Nanobody substitutions against a 3-hydroxyacyl-ACP dehydratase

The surface covered by this nanobody combined a loop rich in acidic and aromatic residues, a neighbouring helix and a largely hydrophobic strand. It belonged to a 3-hydroxyacyl-ACP dehydratase from an unclassified member of the Bacteroidota. All structures and outcomes described here were computed, and none was measured in an experiment.

Target sequence: MKDLAKIFELIPQRLPMVMVDEHIYTNENKTQTKFKIDNDSFFCEDGYLSEAGILENMAQSAATRLGYSYIAKAKGNPPIGIIATMQDIQILEFPKAGNDIFTEITFVDEIMGITLVDCKTFCNNKEIAFCKMKILLRE

Starting nanobody sequence: QVQLAESGGGLVQPGGSLRLSCSASGGSFILLAMGWYRQAPGKQRELVASITISKRSRTNYADSVKGRFTISRDNVEKRVYLEMNNLKPEDTAVYYCNAYILAQNYWGQGTQVTVSS

The two are predicted to dock like this:
């Protein structure tokens, strides 16, 4: 059984919509998360995590970075990040249930209140998905 | 911005049935799930049913409606239905359509369902 107490401190999503199990680290430029694909997952189809599940995992990994950075530097509830766009979506492989995926969010730039990040998802030490994401904070 | 259009609410006697419908429109978006929540006077909004937007949709139901309510969707259109059978007075509430789009919930304006003699 997954222990989600720590991740619930960082992101607002709750079951069945939780697509991150663990925050691994956040540093100046990067955030890494982990998610174990259960066959019972809301976005798991025919034993594989769907494209929707991969993209939601990336979105929640970006939210994890935001939550961690807010809590580490200030008190109160983290703001809600809105996904303004996802571009250059590439799904190289759909990961099978039973595997862990690791998602790496890389800060690229911030322009006029919009944060640009690169998202990469790995399964079995192999990159299986990528996208570019623009994030706007909802006050 | 996504827009949700609900219909199908009304007044019904206990034991009766209603069918709610909701469609999502408003440009290009990645829709992950749709569903229905309800809010009775003086209570918090609660999940009734949700369904994923995928080939093999998964559903989730509140315990209080299992066996009586069925959520379904049109695989081609961004539309969901809630079939409500054997309605009880405690089902009286405003029912809100919900769309889940990449870490965000969007809401309809709500439709009133009243179960009374």
């Amino acid at each position: 059984m997954k222990d989600l107490a720590k991740i619930f401190e960082l992101i607002p999503q709750r079951l069945p919509m939780v697509m991150v199990d663990e925050h691994i680290y956040t540093n100046e430029n990067k955030t890494q998360t982990k998610f174990k694909i259960d066959n019972d997952s809301f976005f798991c189809e025919d034993g594989y995590l769907s494209e929707a599940g991969i993209l939601e995992n990336m979105a929640q990994s970006a939210a994890t970075r935001l939550g961690y950075s807010y809590i580490a530097k200030a008190k109160g509830n983290p703001p809600i990040g809105i996904i303004a766009t996802m571009q250059d979506i590439q799904i190289l492989e759909f990961p099978k249930a039973g595997n862990d995926i690791f998602t790496e969010i890389t800060f690229v730039d911030e322009i006029m209140g919009i944060t640009l990040v690169d998202c990469k998802t790995f399964c079995n030490n192999k990159e299986i998905a990528f996208c570019k994401m623009k994030i706007l904070l909802r006050e | 911005q996504v827009q949700l259009a609900e219909s199908g609410g009304g007044l019904v006697q206990p034991g009766g049935s209603l069918r709610l419908s909701c469609s999502a429109s408003g440009g290009s978006f990645i829709l992950l799930a749709m569903g229905w929540y309800r809010q009775a006077p003086g209570k918090q909004r609660e999940l009734v049913a949700s369904i994923t937007i995928s080939k093999r949709s998964r559903t989730n139901y509140a315990d209080s409606v299992k066996g009586r309510f069925t959520i379904s969707r049109d695989n081609v259109e961004k539309r969901v239905y809630l079939e409500m059978n054997n309605l009880k007075p405690e089902d009286t509430a405003v029912y809100y359509c919900n769309a889940y789009i990449l870490a965000q919930n969007y809401w309809g304006q709500g439709t009133q369902v009243t179960v009374s003699s």

Numbering runs sequentially along each chain, without an antibody scheme. Initially, the nanobody's CDR2 lay against the target loop from N39 to D46, CDR3 met the helix and strand, and CDR1 bridged loop and helix. Each trial modified the best design so far, called the parent sequence.

In trial 1, T to V at position 52 with R to N at position 58 left predicted binding about the same. In CDR2, valine rested against target F42 and F43 like the similarly shaped threonine. Arginine had hydrogen-bonded to the target backbone at N39, D40, S41 and C44, while the shorter asparagine did so at F42 and C44, perhaps compensating. Neither substitution was kept.

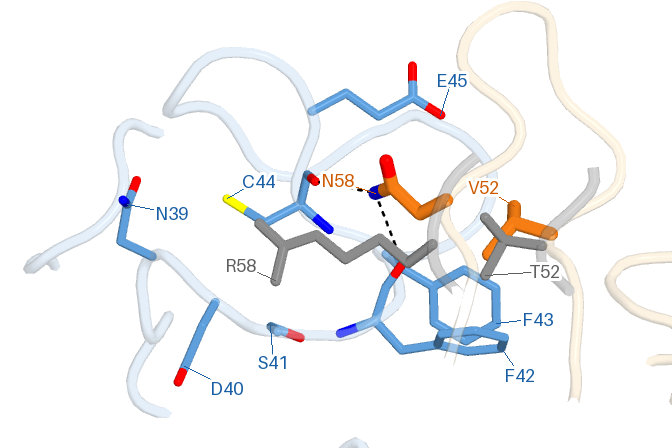
T to V at position 52 and R to N at position 58 beside target N39 to E45, with old side chains gray, new ones orange and target residues blue. Only one of the repeated predictions is pictured each time, with dashes for its possible hydrogen bonds; the description keeps to bonds found in a majority of the models.

In trial 2, the variant with A to P at position 103 was expected to bind more weakly than the parent sequence, and was dropped. This CDR3 alanine had made backbone hydrogen bonds to target Q13 and E56. Proline lacks an amide hydrogen and restricts the backbone, which may have disrupted that arrangement, although the variant could not be placed reliably.

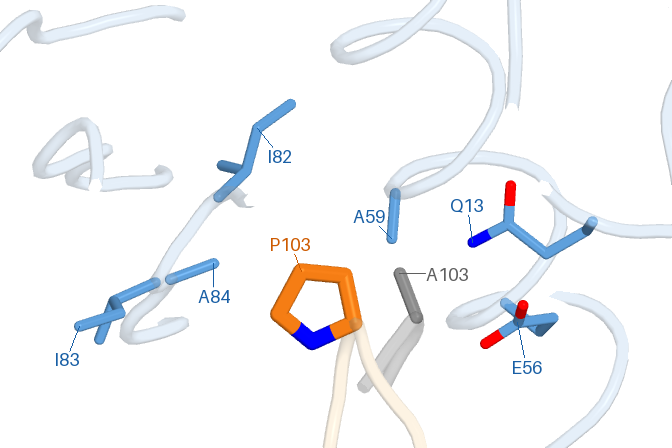
A to P at position 103, near target Q13 and E56.

Trial 3 introduced A to I at position 33, S to K at position 50, Y to R at position 100 and L to H at position 102, producing a large predicted loss in binding. Binder A33 and S50 had grazed target F42, while in CDR3, Y100 had contacted target M17 and E56, and L102 target L55 and M86. No dependable structure emerged, but crowding and added polarity at hydrophobic contacts were plausible causes. All were discarded.

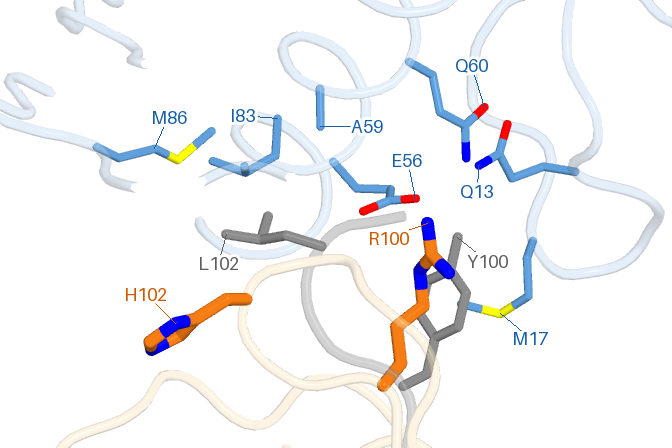
Y to R at position 100 and L to H at position 102, overlaid on the parent's pose near target M17, E56 and M86.

Following L to R at position 32 and T to I at position 52 in trial 4, the nanobody was predicted to bind more weakly. L32 in CDR1 had nestled against target F43, A52 and E56, and binder T52 against target F42 and F43. Extra charge or bulk may have fitted poorly beside those rings, though the new geometry was uncertain. The parent sequence stood.

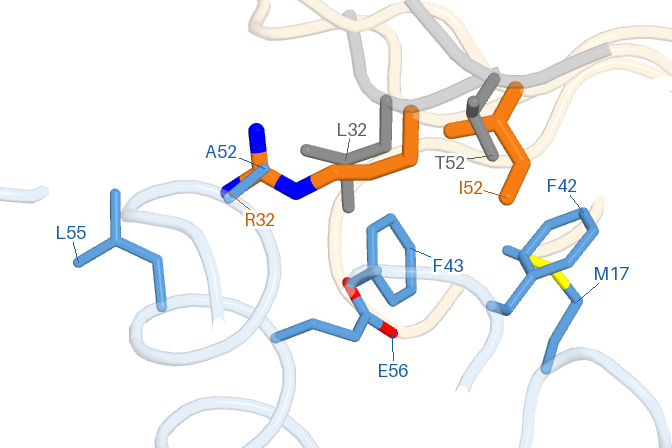
L to R at position 32 and T to I at position 52, near target F42, F43 and E56.

Trial 5 combined L to S at position 32, R to L at position 58, Y to F at position 100 and L to I at position 102, and predicted affinity was lower. Serine offered less surface to target F43, leucine's side chain could not hydrogen-bond to the target loop, and phenylalanine lacked a hydroxyl for target E56. With no trustworthy structure, none could be singled out, and the set was rejected.

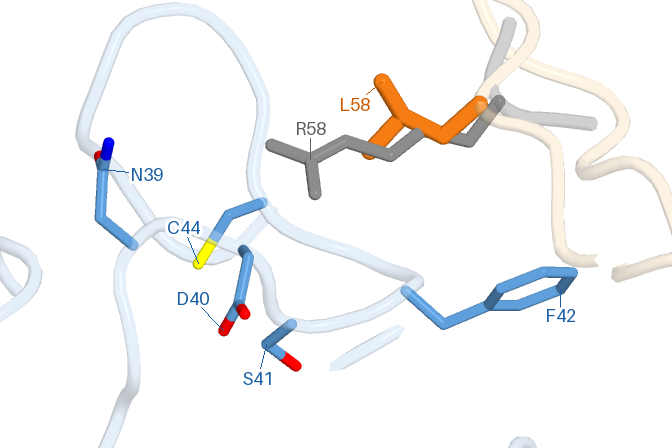
R to L at position 58, near target N39, S41 and C44.

With A to I at position 103 in trial 6, predicted binding went up. Isoleucine preserved the backbone hydrogen bonds to target Q13 and E56 and added packing against Q13, A59, Q60 and I82, apparently filling space that alanine had left empty. Elsewhere, binder I30, T52 and L102 gained contacts, while Q104 lost its hydrogen bond to target G81. This variant became the parent sequence.

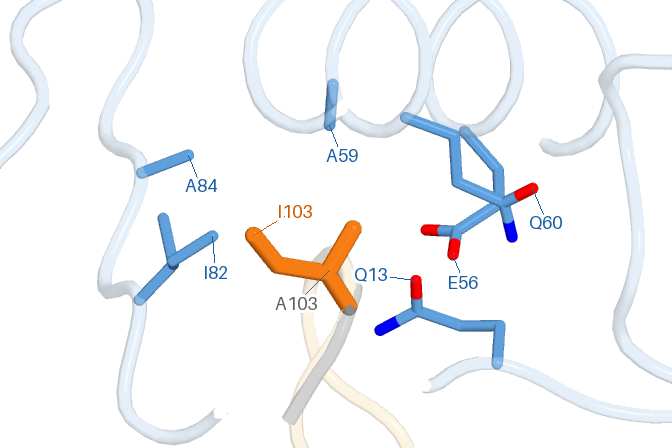
A to I at position 103, among target Q13, A59, Q60 and I82.

In trial 7, F to L at position 29 with L to Y at position 102 improved predicted binding, and both were carried forward. Position 29 in CDR1 made no lasting contact before or after. In CDR3, leucine had touched target L55, A59, A84 and M86, whereas tyrosine lay against L55, E56, I83 and M86. Its broad ring may have spanned helix and strand better, though its effect was not isolated.

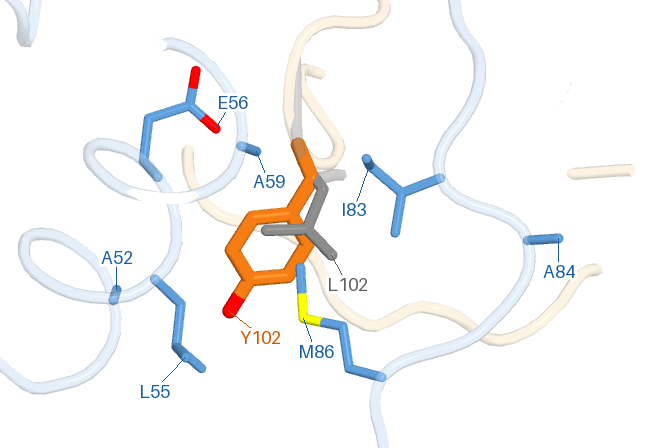
L to Y at position 102, near target L55, E56, I83 and M86.

The trial 8 variant, with I to P at position 30, K to R at position 55, R to K at position 58 and Q to T at position 104, was expected to bind more strongly. Positions 30 and 55 had no persistent contacts. K58 retained hydrogen bonds to the backbone of target N39, S41 and C44, and T104 only brushed target I82, where glutamine had packed. Binder L29 newly reached target I83, but the contacts did not clearly explain the gain. All four entered the parent sequence.

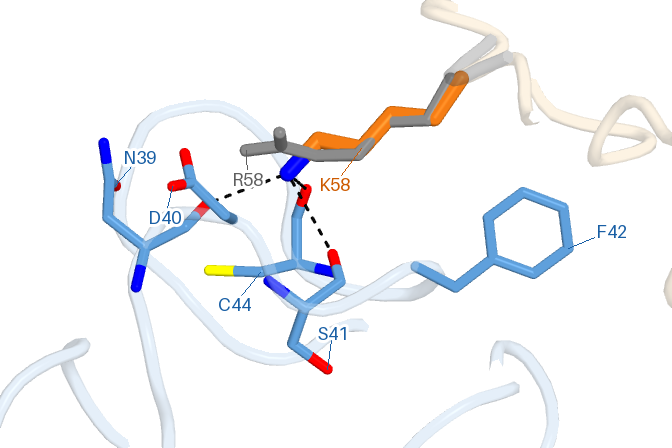
R to K at position 58, near target N39, S41, F42 and C44.

Introduced alone in trial 9, Y to K at position 100 produced a large predicted loss in binding and was discarded. Tyrosine had packed against target M17 and E56 and hydrogen-bonded to E56. Lysine might seem a natural partner for glutamate, yet no reliable complex was found, suggesting that a flexible, charged chain could not replace the ring and its hydroxyl.

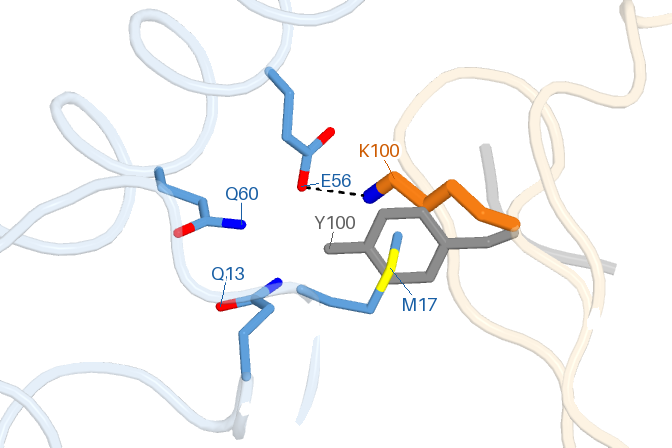
Y to K at position 100, near target M17 and E56.

Following L to V at position 32, S to R at position 54, Y to H at position 100 and Y to F at position 102 in trial 10, the nanobody was predicted to bind far more weakly. V32 lost contact with target E56, and F102 with target I83. However, H100 kept tyrosine's partners, and R54 replaced a hydrogen bond to target E45 with a salt bridge, so the contacts hardly explained so large a drop. None was retained.

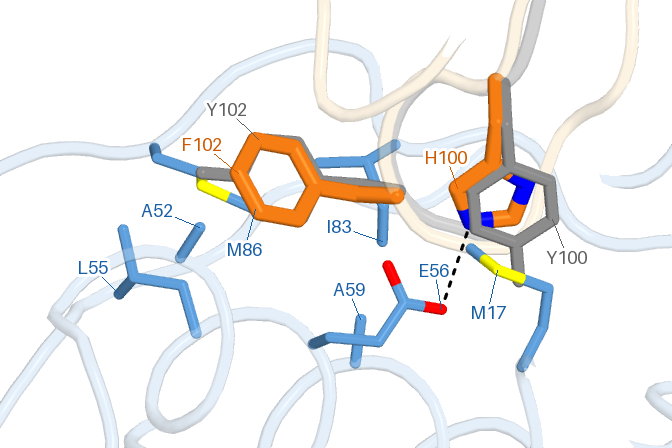
Y to H at position 100 and Y to F at position 102, near target M17, E56 and I83.

For L to I at position 31 in trial 11, predicted affinity was similar to that of the parent sequence, which stayed in place. Neither isomer engaged the target consistently from this CDR1 position.

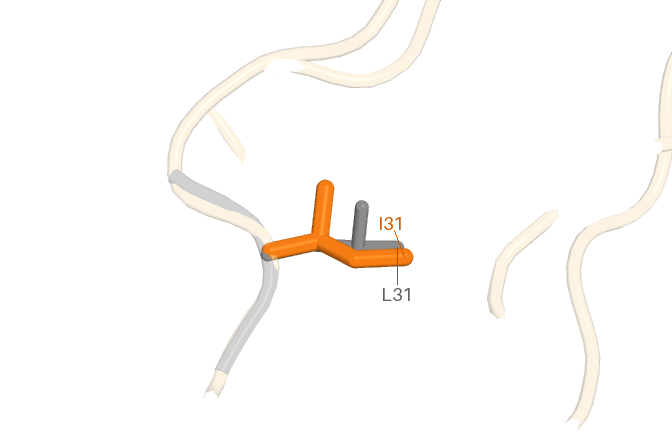
L to I at position 31, with no target residue near enough to draw.

With I to M at position 53, S to G at position 54, R to I at position 56 and I to V at position 101 in trial 12, predicted binding went up. Positions 53 and 101 formed no stable contacts. In CDR2, glycine gave up serine's hydrogen bond to target E45, and isoleucine traded arginine's salt bridge with target D46 for packing against E45 and D46. Meanwhile, binder R55 gained a backbone hydrogen bond and a salt bridge to E45, possibly because glycine let the loop resettle. The whole set was adopted.

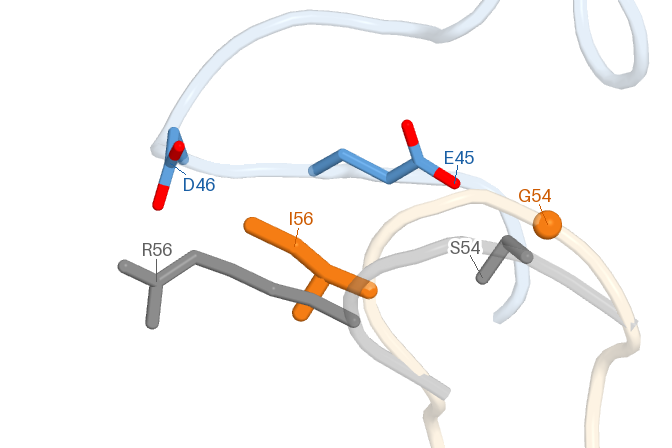
S to G at position 54 and R to I at position 56, beside target E45 and D46.

In trial 13, K to R at position 58 did not appreciably move predicted binding, so lysine stayed. By then lysine was bonding to the backbone of target S41 and C44 and touching F42. Arginine added contacts with target N39 and D40 without evident benefit, suggesting that either side chain sufficed.

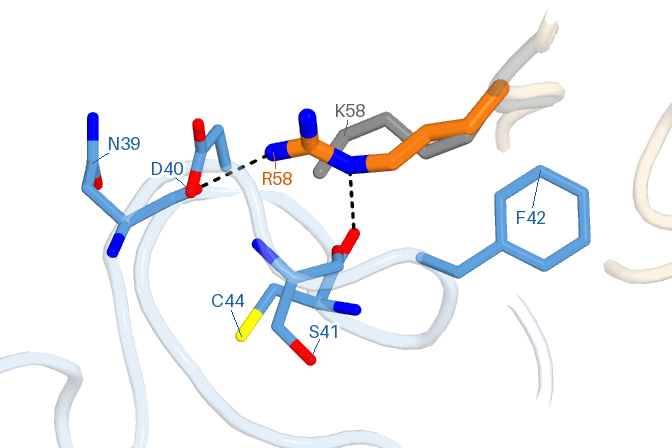
K to R at position 58, near target N39, D40, S41 and C44.

In trial 14, the variant with S to T at position 28 was expected to bind on par with the parent sequence and was not kept. Neither residue held a contact with the target from this part of CDR1.

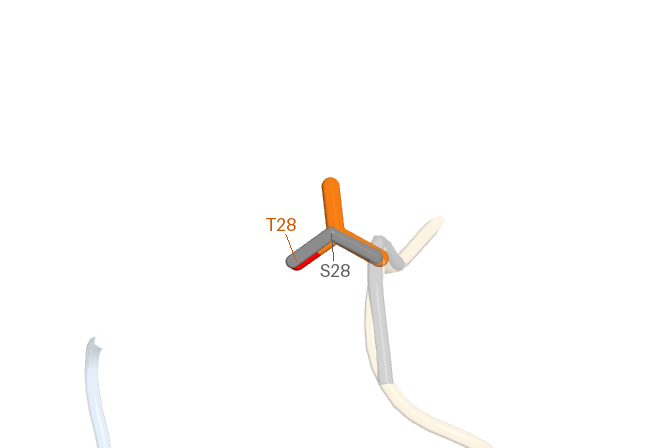
S to T at position 28, with no target residue close enough to show.

Introduced in trial 15, R to K at position 55 produced no net change in predicted binding. Arginine had by then formed salt bridges with target E45 and D46, whereas lysine merely skimmed E45. The lost contacts did not account for this tolerance, though salt bridges often contribute little when water competes for them. Arginine remained.

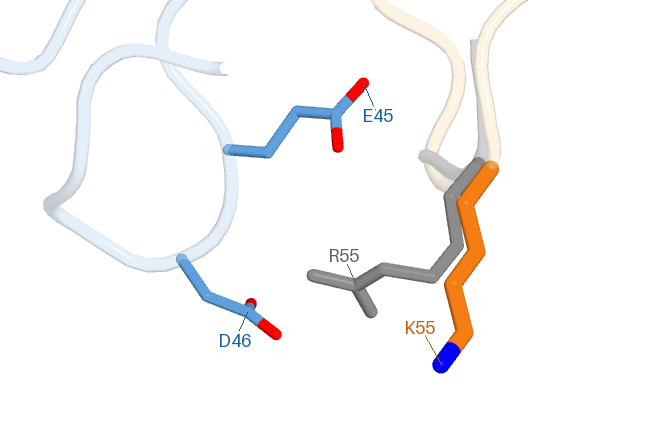
R to K at position 55, beside target E45 and D46.

The best design was that of trial 12, which accumulated the substitutions from trials 6, 7, 8 and 12. It was predicted to bind far better than the starting nanobody, with a confidently modelled interface.

Final sequence: QVQLAESGGGLVQPGGSLRLSCSASGGSLPLLAMGWYRQAPGKQRELVASITMGRISKTNYADSVKGRFTISRDNVEKRVYLEMNNLKPEDTAVYYCNAYVYITNYWGQGTQVTVSS

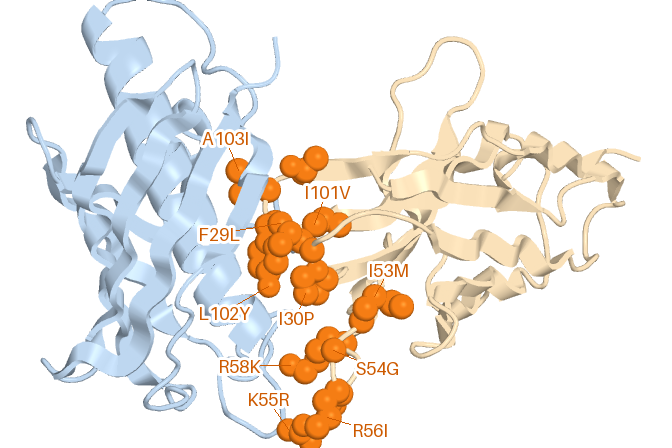
The final complex, with the target pale blue, the nanobody pale orange and side chains that differ from the start as orange spheres.

Overall, the predictions favored a CDR3 fitted closely to the target's helix and strand: tyrosine at position 100 against target M17 and E56, tyrosine at 102 across L55, I83 and M86, and hydrophobic isoleucine at 103 with its backbone bonded to Q13 and E56. Around the target's F42 and F43, they favored leucine at binder position 32, a small branched residue at 52 and a hydrogen-bond donor at 58. Beside target E45 and D46, the preferred combination included glycine at 54, either arginine or lysine at 55 and isoleucine at 56. They argued against proline at 103 and lysine at 100 and, less directly, against combinations that replaced the binder's L32 or Y100.